# A minibinder interface on glutamyl-tRNA amidotransferase

The starting design is a 68-residue minibinder that lays two helices against a largely helical site on glutamyl-tRNA amidotransferase from unclassified Chloroflexota. The target sequence may represent one domain of the protein.

Target: MRAHEELRRDTLRFVLAAIRNEEKARLGAAVDKLNAEGKDEPARQAWLAEHRPGELDDAAVQEVLTKQAKMRRDSIEAFRKAERTALVQKEERELAVISGYLPEQLDEAKVREIAARVIRETGAKGPQDTKVVMPRVIAETKGRADGKIVSGVVSALLREQTS

Starting design: SKESKEDEDDKLFEFLEKLYERFRNSPDPKAVAYVEFLRSLLAKFAENGPEGLTEEELERARKIAEEQ

Binder helix 1 lies along target R84, L87, K90, E91 and E94. Helix 2 runs from target F14 past M71 to A78 and F79. All structures and binding outcomes are computed predictions, not measurements. Each design adds binder mutations to the incumbent, the best design so far.

## The rim and center of the site

E21H+P29L alters a glutamate that forms a salt bridge with target K90 and a loop proline whose backbone hydrogen-bonds to target N21. It likely makes the binder looser than the incumbent. No reliable pose emerges, so the lost charge and the lost loop rigidity are only candidate causes.

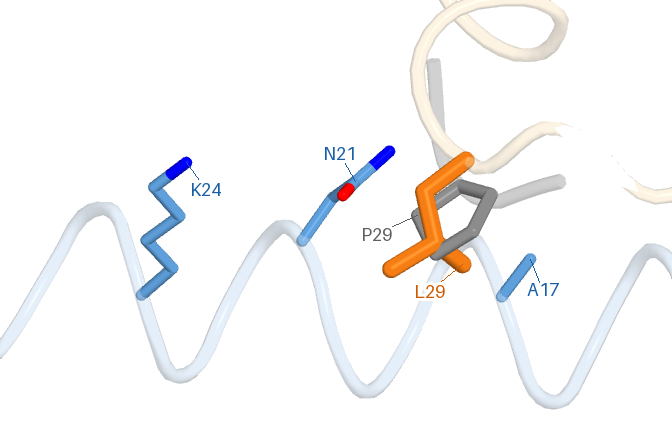
P29L near target A17, N21 and K24, with the old side chain gray, the new one orange and target residues blue. In every panel, a dashed line is a polar contact in that particular model; the discussion ignores those that don't recur across predictions.

E36R+R39K changes the middle of helix 2. E36 touches target K67, Q68 and M71, while R39 lies against M71, R72 and S75 and pairs with E91 and E94. The change greatly impairs predicted binding. The pose is uncertain, but arginine at 36 may repel target K67.

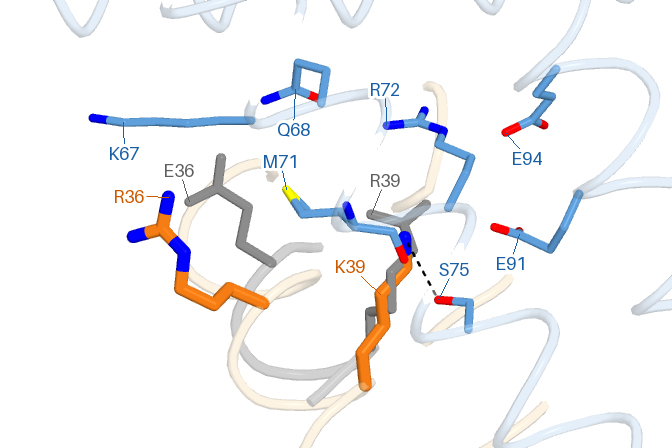
E36R+R39K among target K67, Q68, M71, R72, S75, E91 and E94.

N25D+L42H replaces the residues touching target D10 and F79, respectively. The modelled association weakens, and the binder cannot be placed reliably. Aspartate may repel target D10, and polar histidine may suit F79 less than leucine does.

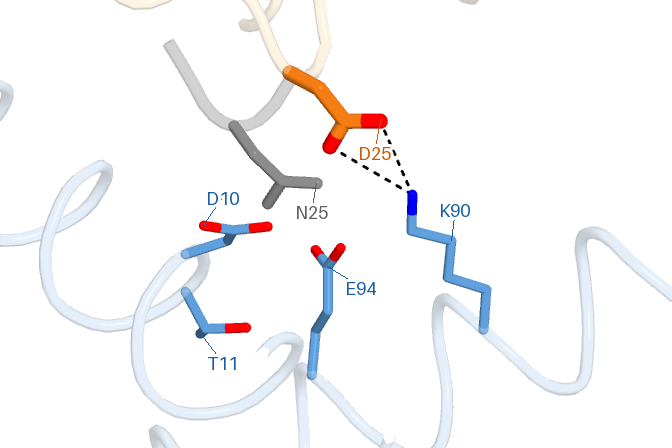
N25D near target D10, T11, K90 and E94.

F13Y+R39E adds a hydroxyl to the ring touching target R84 and L87 and reverses the charge facing E91 and E94. Predicted affinity stands far below the incumbent's. No dependable pose results, though repulsion from those glutamates is plausible.

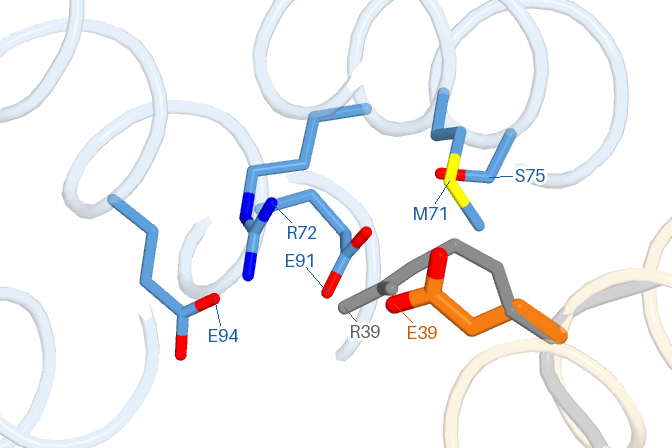
R39E, laid onto the earlier design's pose, with target M71, R72, S75, E91 and E94.

## The R84 loop and the helix 2 face

E14D+A43V shortens a glutamate with no stable target contact and enlarges an alanine that grazes target A78 and F79. Predicted binding improves, and this design becomes the incumbent. D14 forms a salt bridge with target R84, and V43 sits against S75, A78 and F79, although binder E47 loses its bridge to K81. Either the new ion pair or fuller packing could contribute.

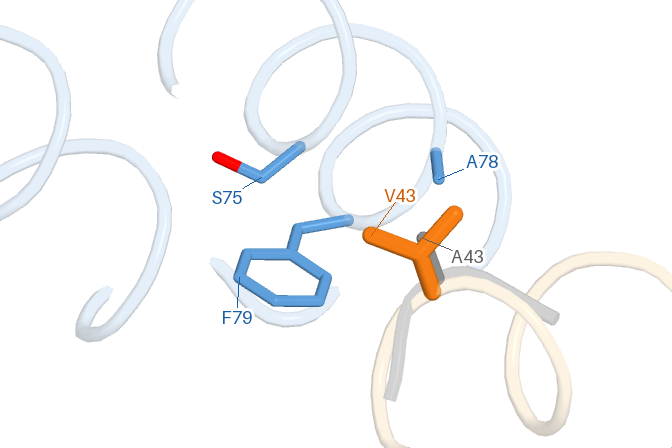
A43V beside target S75, A78 and F79.

E36F+R39N replaces E36, now hydrogen-bonded to target Q68, and R39, now paired with E91. Both touch M71. The result is a much worse binder in the model. F36 meets target K67 and M71, and N39 hydrogen-bonds to S75 and the M71 backbone. These gains apparently fail to offset the lost polar links and helix 1 slipping off target L87.

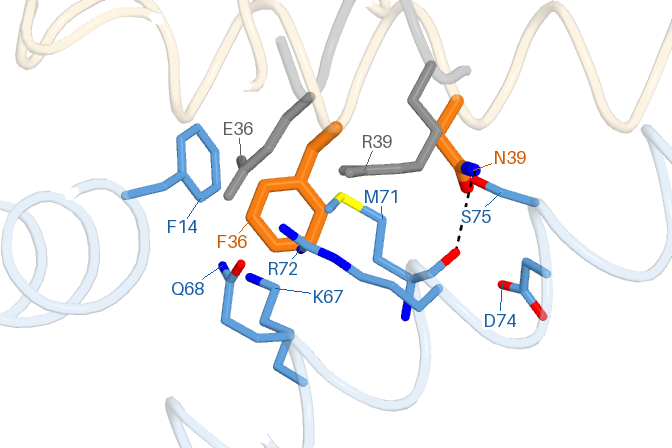
E36F+R39N with target F14, K67, Q68, M71, R72, D74 and S75.

E21Q+K63R neutralizes the partner of target K90 and changes a helix 3 residue with no lasting target contact. It likely loosens binding relative to the incumbent. Q21 only brushes target L87 and K90, and R63 stays off the interface, which points to the lost salt bridge.

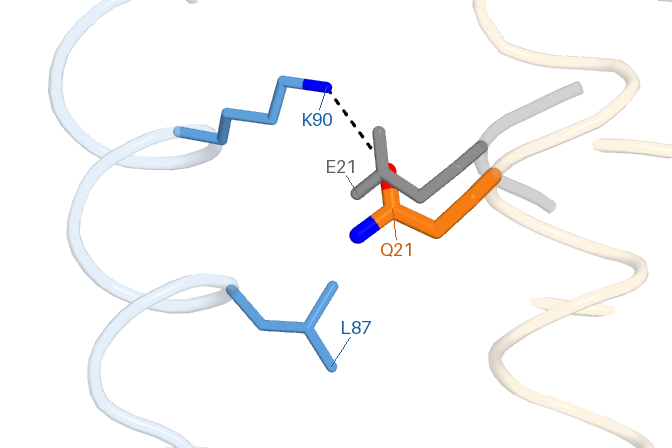
E21Q beside target L87 and K90.

E36R+R39V again replaces the partners of target Q68 and E91. Swapped into the incumbent, it sharply impairs computed binding. V39 touches target M71 and S75, but R36 hardly reaches M71. The pose shifts, costing helix 1 contacts with L87 and K90, perhaps because arginine fits poorly near target K67.

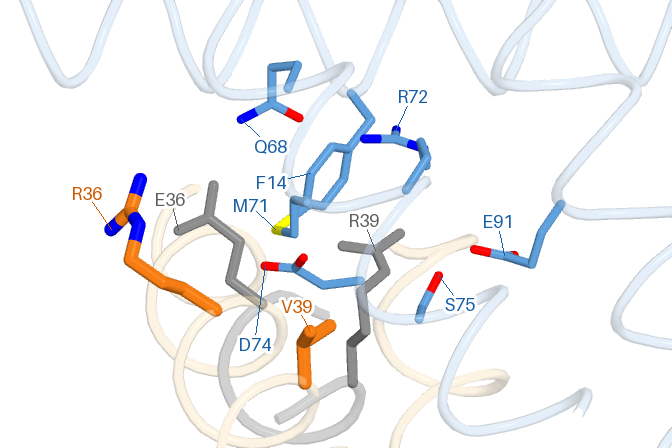
E36R+R39V with target F14, Q68, M71, R72, D74, S75 and E91.

## The E91 and E94 patch and the F14 surface

D14E+R24K changes the residue bridging to target R84 and an arginine that touches K90 and pairs with E91 and E94. The predicted association is essentially unaltered, and the incumbent stays. K24 keeps both salt bridges, while E14 loses its own. The R84 bridge may therefore matter little, unless lysine compensates.

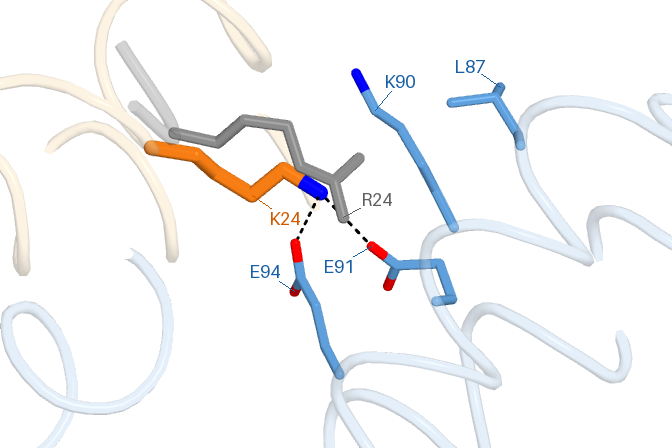
R24K with target L87, K90, E91 and E94.

V32I+R39D enlarges the valine resting on target F14, A17 and A18 and puts an acid in place of E91's partner. Expected affinity falls far below the incumbent's. The pose is unresolved, but charge repulsion at 39 and crowding at 32 are both possible.

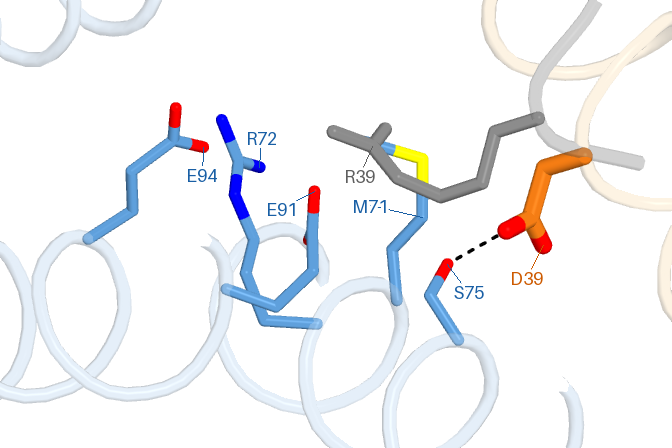
R39D with target M71, R72, S75, E91 and E94.

V32L+A46Q enlarges the same valine and the alanine touching target A78. Predicted binding worsens greatly. L32 keeps its neighbors and adds target N21, Q46 still touches A78, and binder F13 leaves L87. These contacts do not explain so large a drop, though extra bulk may disturb how the helices sit.

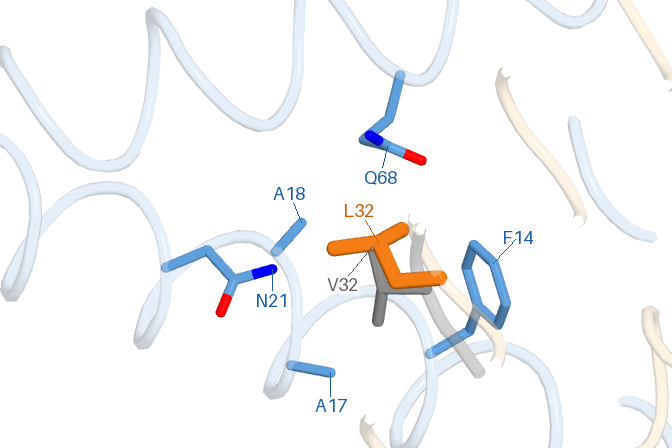
V32L with target F14, A17, A18, N21 and Q68.

## Helix 2 along M71 to F79

R24K+V43L changes the arginine paired with target E91 and E94 and the valine against S75, A78 and F79. The model gives a far worse binder. K24 retains its bridges, but L43 trades S75 and F79 for D74, and binder E36 loses its bond to Q68. Since R24K was tolerated earlier, leucine's size is the likelier cause.

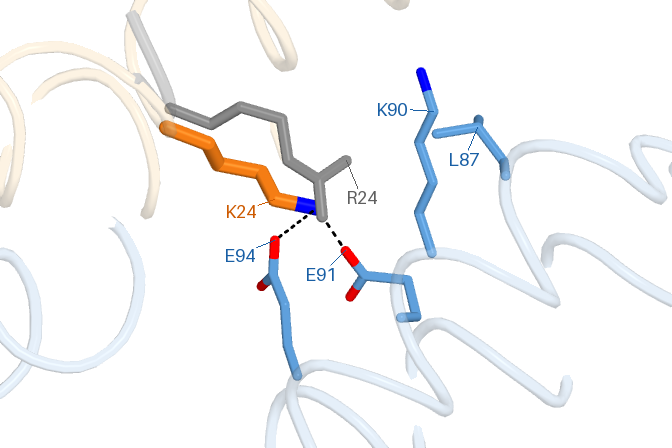
R24K with target L87, K90, E91 and E94.

E36Y+R39S replaces both residues flanking target M71, the partners of Q68 and E91. It likely makes the binder much looser. Y36 still hydrogen-bonds to target Q68 and S39 bonds to S75, but binder V43 leaves S75 and A78, and F13 leaves L87. Keeping the Q68 bond does not appear sufficient.

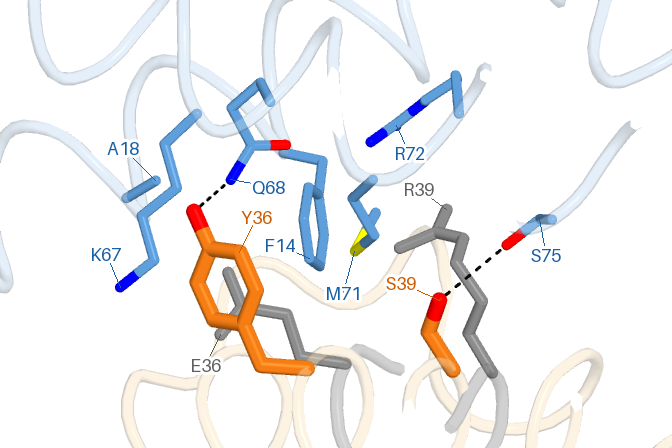
E36Y+R39S with target F14, A18, K67, Q68, M71, R72 and S75.

D14E+E36A changes the partners of target R84 and Q68. The change impairs predicted binding. E14 makes no stable contact, and A36 scarcely touches target M71. Because D14E was tolerated alongside R24K, losing the glutamate at 36 is the more probable cause.

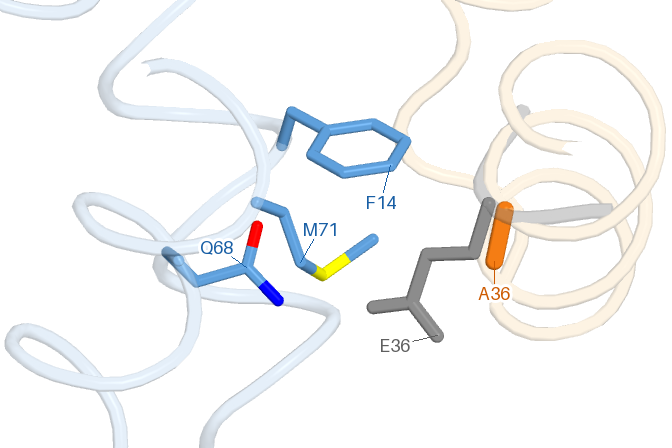
E36A with target F14, Q68 and M71.

F13Y+V43I enlarges the residues against target R84 and L87 and against S75, A78 and F79. The computed association weakens. Y13 loses L87 and I43 exchanges F79 for D74, while binder N25 gains a hydrogen bond to E94. Either lost hydrophobic contact could be responsible.

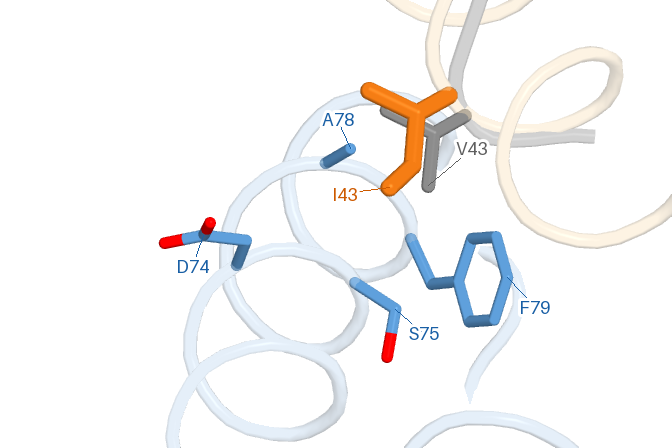
V43I with target D74, S75, A78 and F79.

## The ends and middle of helix 2

V32A+E47L trims the valine on target F14, A17 and A18 and replaces a glutamate touching A78. Predicted affinity stands about level with that of the incumbent, which is retained. A32 keeps only F14, and L47 stays on A78. Binder A46 gains F79, while R39 leaves M71 and R72. Position 32 seems to tolerate shrinking better than growth, though every test involves a second mutation.

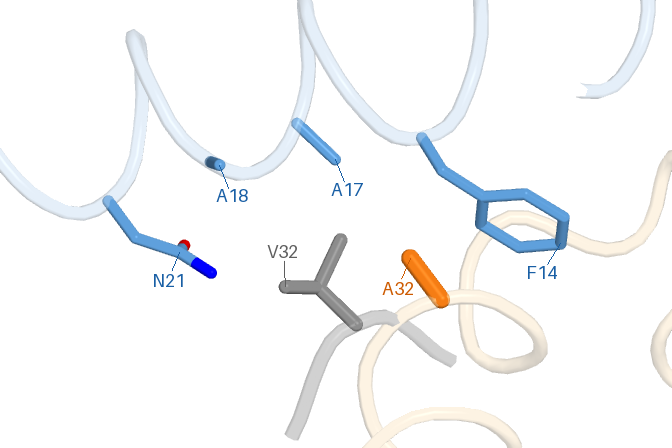
V32A with target F14, A17, A18 and N21.

R24K+R39T replaces two arginines that both pair with target E91. R24 also contacts K90 and E94, and R39 lies against M71, S75 and the like-charged R72. Predicted binding improves, and this design becomes the incumbent. T39 sits on target M71 and S75, while K24 bridges to E91 and E94 and reaches F14, despite nearing R72. Binder F13 and Y20 move from L87 to F79, and E36 loses its Q68 bond.

Threonine may leave room for this arrangement while lysine satisfies the acidic patch. Unlike the earlier neutral replacements at 39, it also comes with E36 intact, so threonine's own contribution is not isolated.

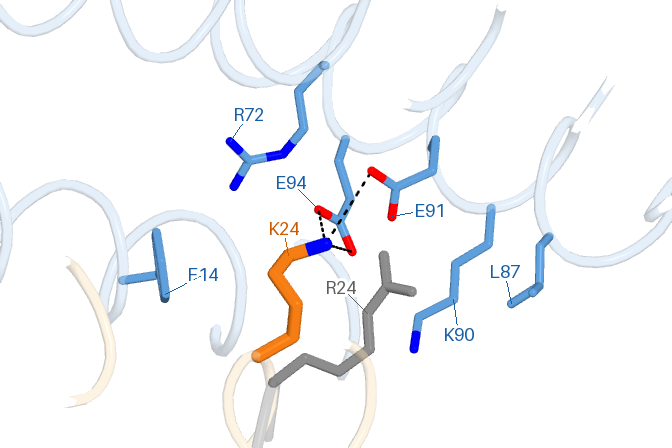
R24K with target F14, R72, L87, K90, E91 and E94.

## What the target favors

The best design carries E14D+R24K+R39T+A43V and is predicted to bind far better than the start, with a confidently modelled interface.

Final design: SKESKEDEDDKLFDFLEKLYERFKNSPDPKAVAYVEFLTSLLVKFAENGPEGLTEEELERARKIAEEQ

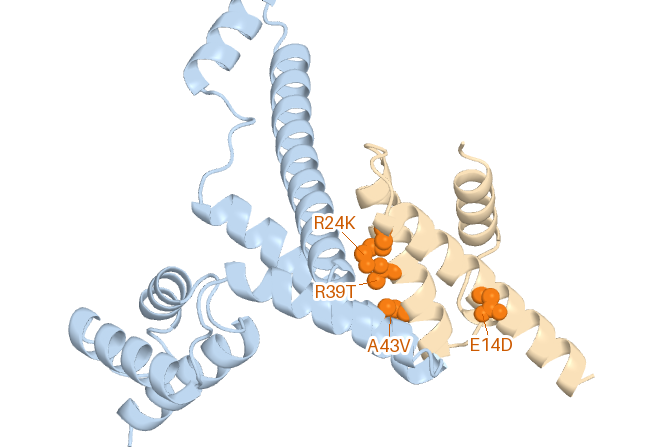
The final complex, with the target pale blue, the binder pale orange and side chains that differ from the start as orange spheres.

The predictions favor charge complementarity along helix 1: a base at binder position 24 for target E91 and E94, and glutamate at 21 for K90. Binder D14 and E17 pair with target R84, although the D14 bridge appears dispensable. Binder F13, Y20 and L42 gather around target F79, and both designs with tyrosine at 13 fare worse.

On helix 2, they favor compact side chains: valine or alanine at 32 against target F14, threonine at 39 against M71 and S75 (paired with K24), valine at 43, and alanine at 46 against A78. Glutamate at 36, which finally pairs with target K67 and touches M71, is worth keeping, since every design replacing it is predicted to bind less well.

The predictions disfavor an acid at 39, aromatic or basic residues at 36, neutralizing E21, and anything larger than valine at 32 or 43. Because all mutations come in pairs, these preferences remain inferences.